# Mutating a minibinder against a bacterial glutathione-dependent formaldehyde-activating enzyme

The target is a bacterial glutathione-dependent formaldehyde-activating enzyme.

Target sequence: MTETAETVARTGGCQCGALRFRAEALRRDAHVCHCRMCQKAGGNLFMAFVGVEAADFAWTRGTPGAFRSSPHVARGFCPACGTPLFYRHDDSSYLAVAIGAFDRPETIPLAFQFGKAQRLPQVGQLAEVTDDGPIEQTAPDFARSVKATRRQHPDHDTESWPPTVS

Starting binder sequence: MSREEFYKKALKAVDDYVKALKKYPNESRDIKYVYQTLSPLDEEQLQEILKRLEKLKKKEGDVYDEVVDLVKIAIKVKRKNQ

This is the structural model for those sequences.
């Protein structure tokens, strides 16, 4: 029997760790939205989302900021670091949670995409763009310094964050 | 909100989306909002909307392609989450 990603509880949060959440189950609707509003909201070529029913979702640290992007829609983000976290329609039973906010985003397979009328051509070109290779090989001292000094929460829950330095 | 109220809201969202596309084809539109209005509908309601939109597509052409595809997606998701 093959376990699916939708049957395993997931955690996630913003880059800085001020916000954390738990999703007990995912909807089978992970997708990319190419619309211009999602490009702006994510500062990206698109946004990727997966739905989590409200009954399955909880903030475990902090309170998100919200931007009323249209009369019926709020987009959630971290007020401290800016990480975009969710899209919520007021009448919806679920949040559309940004896949990049999950601790293990590679375990959430995409099922579809929409908003194709506004899809950027760069999306179709990505596989052919020059791959510069891993920075750990080309600039190892710089890579080590970045890893040691980055202000990024680990990809798992913590009791508190950031760690106390004595 | 009642089953019938959800249906009316979704139908309005779909119709408004197409109307805006016809009038302002180069403007940004929130397709994700339209998708979310479909999520509380049951499969019978979604099939009813799809039937209406495919009829309109036959009469008026490709301006309906995106919303037809969106409703088809919503039906697939409804089946997977039940």
């Amino acid at each position: 029997m093959t376990e699916t990603a939708e049957t395993v509880a997931r955690t996630g949060g913003c880059q800085c760790g001020a916000l954390r959440f738990r999703a007990e189950a995912l909807r089978r609707d992970a997708h990319v939205c190419h619309c211009r509003m999602c490009q702006k909201a994510g500062g990206n070529l698109f946004m990727a989302f997966v739905g989590v029913e409200a009954a399955d979702f909880a903030w475990t640290r902090g309170t998100p900021g919200a931007f009323r992007s249209s009369p019926h829609v709020a987009r959630g983000f971290c007020p401290a670091c800016g990480t975009p976290l969710f899209y919520r329609h007021d009448d919806s039973s679920y949040l559309a949670v940004a896949i990049g906010a999950f601790d293990r985003p590679e375990t959430i397979p995409l099922a579809f995409q929409f908003g194709k009328a506004q899809r950027l051509p760069q999306v179709g070109q990505l596989a052919e763009v020059t791959d510069d290779g891993p920075i750990e090989q080309t600039a190892p001292d710089f890579a080590r310094s970045v890893k040691a000094t980055r202000r990024q929460h680990p990809d798992h829950d913590t009791e508190s964050w950031p760690p106390t330095v004595s | 909100m009642s089953r019938e109220e959800f249906y009316k809201k979704a139908l309005k969202a779909v119709d408004d989306y197409v109307k805006a596309l016809k009038k302002y084809p180069n403007e940004s539109r929130d397709i994700k909002y339209v998708y979310q209005t479909l999520s509380p509908l049951d499969e019978e309601q979604l099939q009813e909307i799809l039937k209406r939109l495919e009829k309109l597509k036959k009469k008026e052409g490709d301006v309906y392609d995106e919303v037809v595809d969106l409703v088809k997606i919503a039906i697939k998701v409804k089946r997977k989450n039940q």

None of these binders has been made or assayed, so every structure and outcome is a prediction.

Trial 1. Glu27Pro leaves predicted affinity essentially unchanged. Glutamate in this binder loop only grazes the target's Gln118, and so does proline. Losing a charge and stiffening the backbone seem to matter little here, and the starting sequence remains the best design so far.

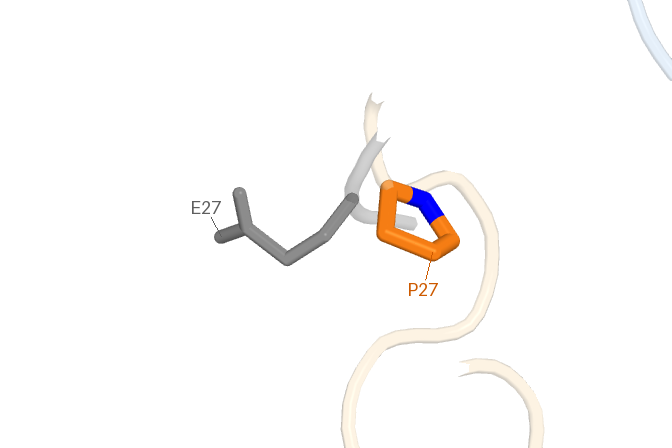
Glu27Pro, with the old side chain in gray and the new one in orange; target residues, blue in the close-ups, are too distant to appear here. Throughout, dashed lines are the polar contacts of just the one model drawn; a bond that most other predictions lack is treated as absent in the text.

Trial 2. Ile31Met + Asn81Ala comes out level in the prediction and is not kept. In binder helix 2, methionine rests against the target's Phe114 as isoleucine did. Alanine, in helix 4, gives up asparagine's hydrogen bond to the backbone of target Arg28. Both changes may be harmless, or their effects may cancel.

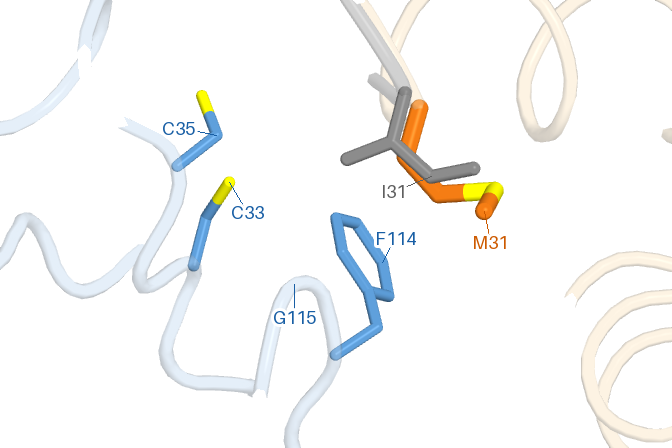
Ile31Met beside target Cys33, Cys35, Phe114 and Gly115.

Trial 3. With Glu27Arg, predicted affinity holds steady. The faint touch on target Gln118 disappears, and arginine finds no lasting partner. Since the position accepts either charge, as well as proline, it probably contributes little to the interface. Glu27 stays.

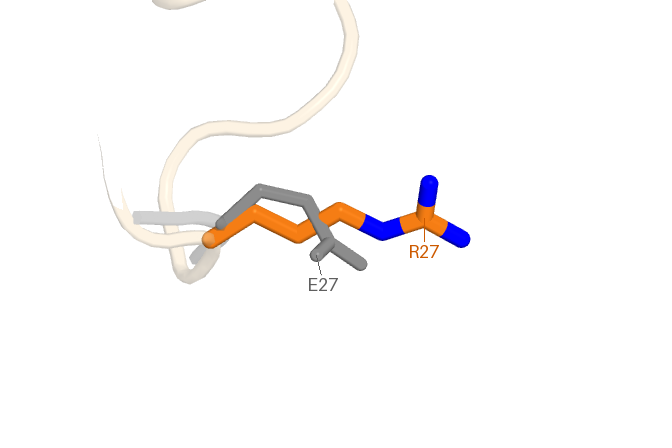
Glu27Arg, with no target residue near enough to be drawn.

Trial 4. Ser28Phe makes no appreciable difference to predicted affinity. Serine in this binder loop touches the target's Arg36, while the larger phenylalanine also reaches target Met37. Added contact does not always bring a gain, and the mutation is set aside.

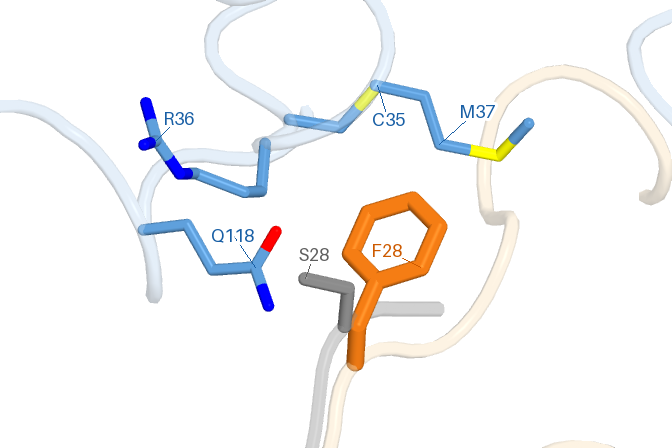
Ser28Phe near target Cys35, Arg36, Met37 and Gln118.

Trial 5. Glu66Lys comes out behind the starting design in the prediction. The glutamate, in binder helix 4, brushes the target's Gly115, Lys116 and Ala117. Placing a positive charge near Lys116 could be unfavorable, but the mutant cannot be positioned reliably on the target, so its contacts offer no explanation.

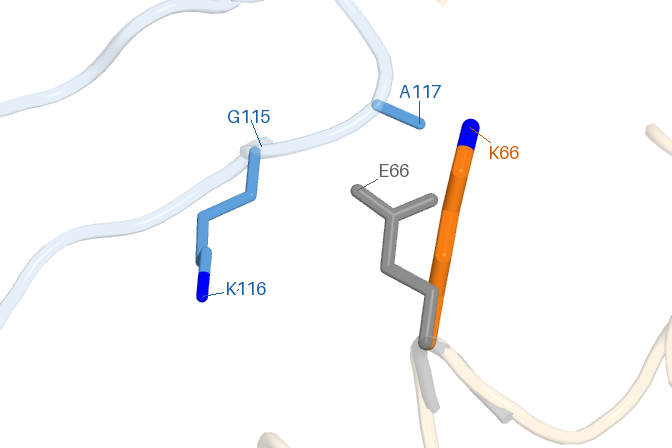
Glu66Lys alongside target Gly115, Lys116 and Ala117.

Trial 6. Lys32Gln + Gln36Met brings a large increase in predicted affinity and becomes the best design so far. Both positions lie in binder helix 2. Gln32 keeps lysine's hydrogen bond to target His31 and its contacts with Tyr87 and Phe114, though not with Phe49. Met36 lies against the same target rings as the glutamine it replaces: Tyr87, His89 and Tyr94. Binder Tyr35 also gains a hydrogen bond to target Asp29.

Plausibly, a neutral amide is easier to bury among aromatic rings than a charged lysine, and methionine suits the neighboring rings better than a polar side chain. Because the mutations arrive together, neither can claim the gain alone.

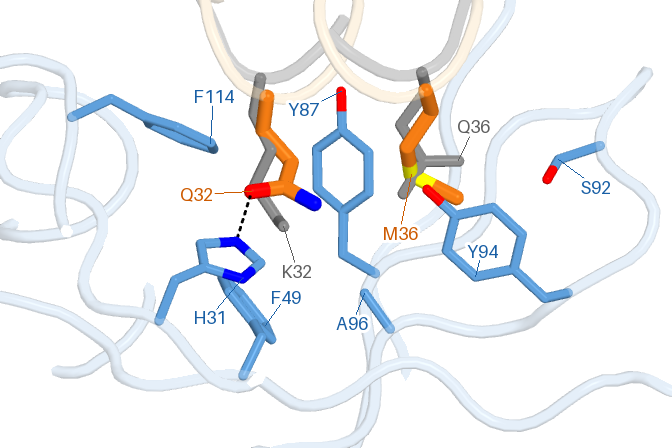
Lys32Gln + Gln36Met among target His31, Phe49, Tyr87, Tyr94, Ala96 and Phe114.

Trial 7. Predicted affinity increases again with Thr37Ser, which is carried forward into the best design so far. Threonine in binder helix 2 hardly reaches the target's His89, whereas serine forms a hydrogen bond with it. Nearby, binder Gln32 picks up target Phe49, binder Tyr33 meets target Val73, and binder Tyr35 meets target His31. Removing threonine's methyl group may free the hydroxyl to turn toward His89 and let the helix settle more closely.

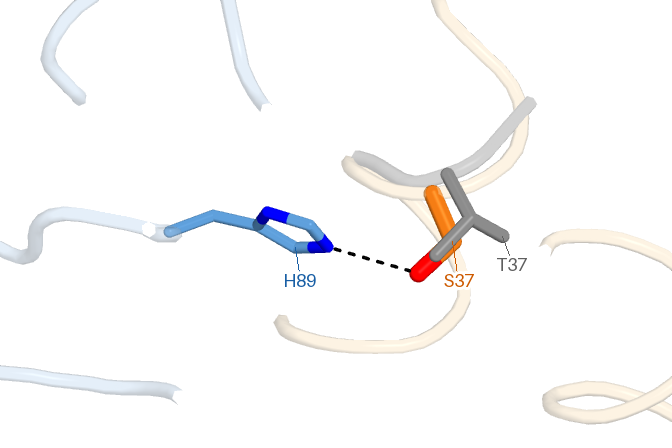
Thr37Ser next to target His89.

Trial 8. Ile31Lys falls far behind the best design so far in the prediction. Lysine still touches the target's Phe114, but it brings a charge to a spot that hydrophobic isoleucine filled and where methionine was tolerated in trial 2. The likely cost is stripping water from that charge. Binder Ser28 and Asp30 also lose touch with target Met37, and new contacts elsewhere do not compensate.

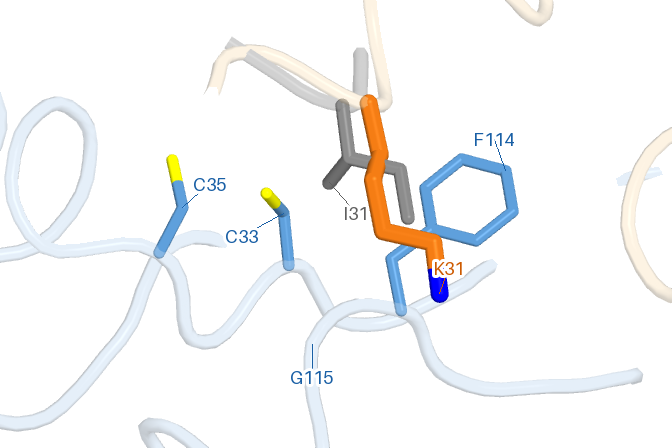
Ile31Lys beside target Cys33, Cys35, Phe114 and Gly115.

Trial 9. For Met36Gln + Asn81Ser, predicted affinity decreases. The restored glutamine still lies against target Tyr87, His89 and Tyr94, and it adds a contact with Ser92 and a hydrogen bond to the His89 backbone. However, it loses methionine's reach to target Ala96. Binder position 81 goes from skimming target Arg27 and Arg28 to having no regular partner. The result fits a preference for a nonpolar residue at position 36, although the second mutation prevents a clean test.

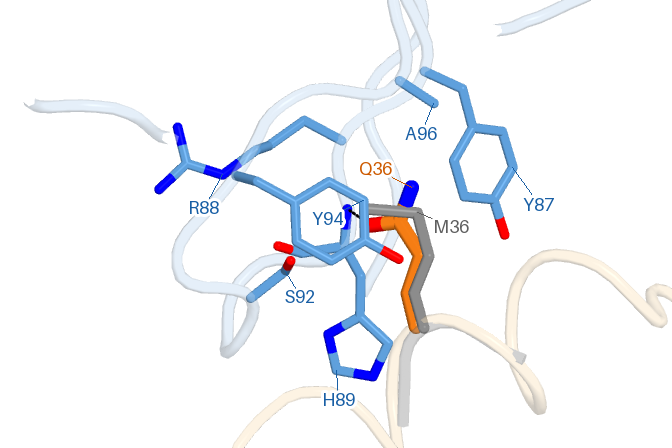
Met36Gln among target Tyr87, His89, Ser92, Tyr94 and Ala96.

Trial 10. Ser39Arg causes a large decrease in predicted affinity. Both side chains touch the target's Tyr94 from binder helix 2, but arginine also places its positive charge near target Arg27. Binder Gln32 loses target Phe49, and binder Tyr33 loses target Val73. Repulsion and added bulk may together disturb the seating of the helix.

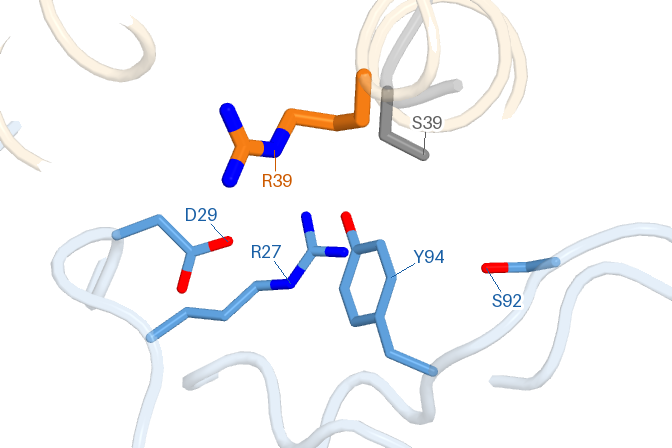
Ser39Arg near target Arg27, Asp29, Ser92 and Tyr94.

Trial 11. In the prediction, Tyr33Gln + Ser39Tyr comes out far behind. Gln33 retains the contacts with target Val73 and His89 and the backbone hydrogen bond to Tyr87, but no longer reaches His72. Tyr39 stays against target Tyr94 and adds hydrogen bonds to Arg27 and Glu53, while binder Ser37 loses its bond to target His89. The missing ring at position 33, the bulk at position 39, or both could be responsible.

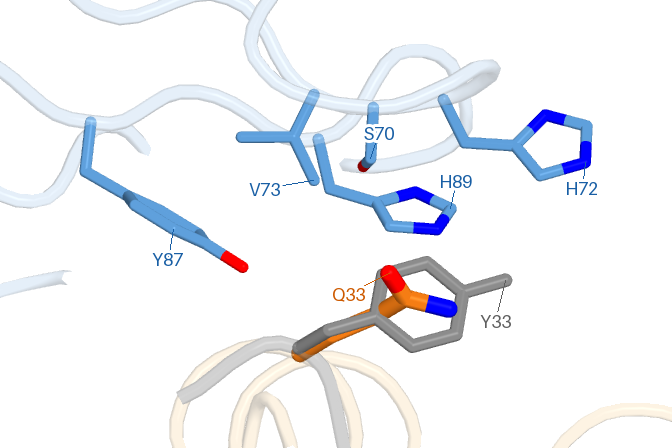
Tyr33Gln with target His72, Val73, Tyr87 and His89.

Trial 12. Predicted affinity decreases with Leu70Glu. From binder helix 4, leucine helps cover the target's Phe114. Glutamate maintains that contact, but a carboxylate is a poor partner for the face of a nonpolar ring. As with Ile31Lys, a charge beside Phe114 appears costly.

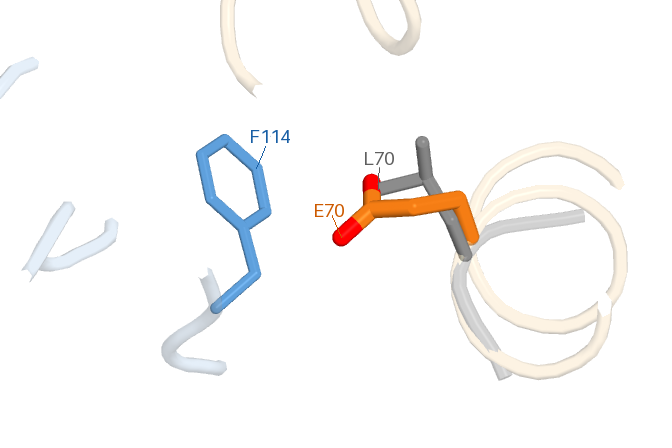
Leu70Glu against target Phe114.

Trial 13. Tyr33Leu + Lys80Leu trails the best design so far in the prediction. Leu33 preserves the contacts with target Val73 and His89 and the backbone bond to Tyr87, but loses His72. In binder helix 4, Leu80 rests against target Arg28 and bonds to it through the backbone, just as lysine did. The contacts point toward position 33, though this pair alone cannot settle the cause.

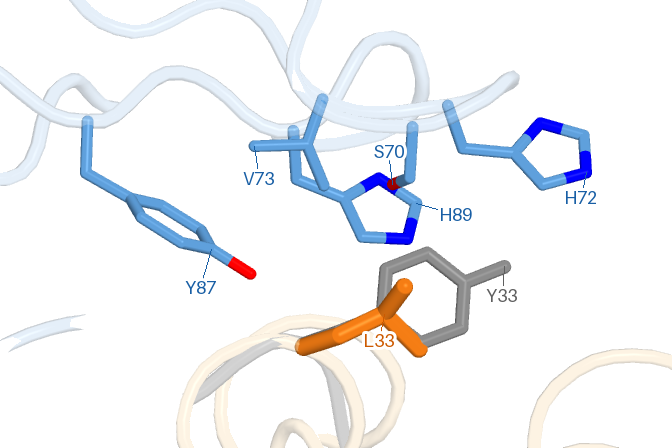
Tyr33Leu, from the double mutant, with target His72, Val73, Tyr87 and His89.

Trial 14. Met1His + Asn81Glu leaves predicted affinity about where it was. At the binder's N-terminus, histidine has only a glancing contact with target Asp91, which methionine lay against. Glu81 gains a salt bridge to target Arg27. Peripheral salt bridges often add little because water competes for both charges, though the mutations might also offset each other. Neither is kept.

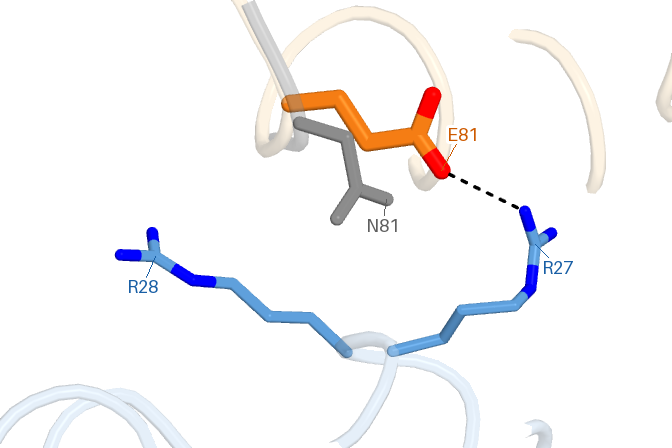
Asn81Glu near target Arg27 and Arg28.

Trial 15. Tyr33Leu on its own decreases predicted affinity, so the setback in trial 13 does not require Lys80Leu. Leucine again keeps its hold on target Val73, His89 and Tyr87 while losing His72, and binder Ser37 no longer bonds to target His89. Hydrophobicity alone seems insufficient: tyrosine's long, flat ring spans a patch that neither leucine nor glutamine fully covers.

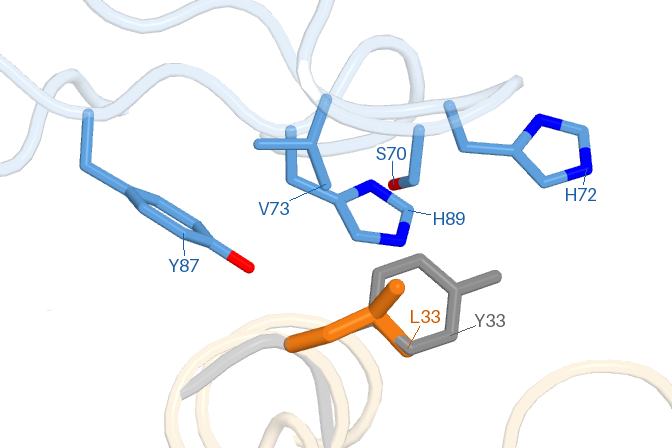
Tyr33Leu, as a single mutation, with target His72, Val73, Tyr87 and His89.

Trial 16. With Gln32Asp, predicted affinity decreases sharply. Aspartate keeps the hydrogen bond to target His31 and the contact with Tyr87, and it now touches target Cys33, but it loses Phe49 and Phe114. It is probably too short to fill this aromatic site, and it brings a charge that is costly to bury.

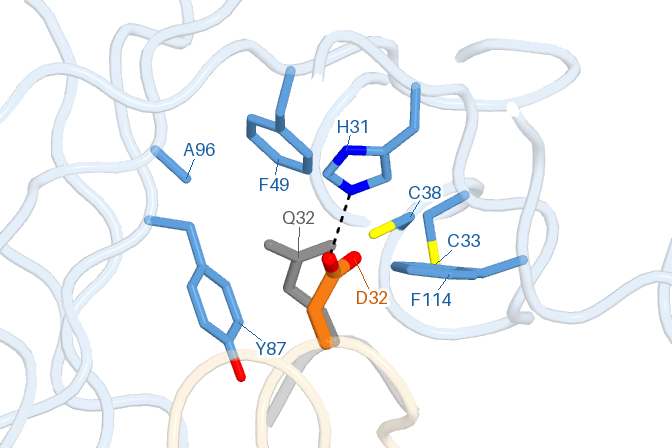
Gln32Asp among target His31, Cys33, Phe49, Tyr87 and Phe114.

The best design overall comes from trial 7. It carries Lys32Gln + Gln36Met + Thr37Ser and comes out far ahead of the starting binder in the prediction, with a confidently modelled interface.

Final binder sequence: MSREEFYKKALKAVDDYVKALKKYPNESRDIQYVYMSLSPLDEEQLQEILKRLEKLKKKEGDVYDEVVDLVKIAIKVKRKNQ

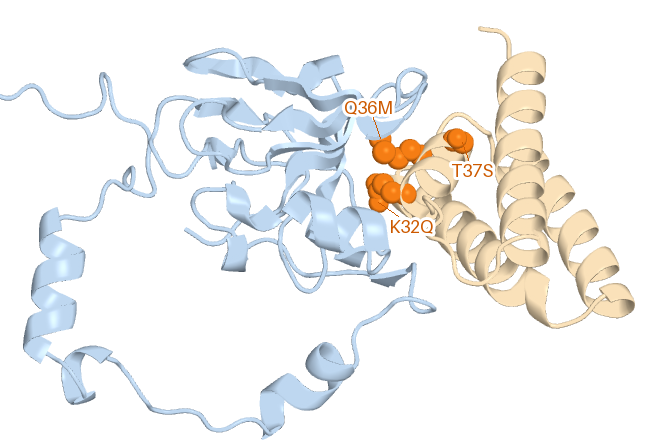
The final complex, with the target in pale blue, the binder in pale orange and the side chains of Lys32Gln + Gln36Met + Thr37Ser as orange spheres.

The predictions favor a binder whose helix 2 fits closely against the target's aromatic residues with uncharged side chains. At binder position 32, they favor glutamine, which bonds to target His31 while reaching Phe49, Tyr87 and Phe114. It is best paired with methionine at binder position 36, against target Tyr87, His89, Tyr94 and Ala96. Binder position 33 prefers tyrosine, spanning target His72, Val73 and His89. A small serine suits position 37, where it bonds to target His89, and also position 39, beside target Tyr94. Hydrophobic residues at binder positions 31 and 70 cover target Phe114, with support from binder Tyr35.

The predictions disfavor charges beside target Phe114, aspartate at binder position 32, a smaller residue at 33, arginine and possibly other bulky residues at 39, and lysine at 66. Binder positions 1, 27, 28 and 81 appear more tolerant, but the extra contacts made at these edges bring no clear predicted gain.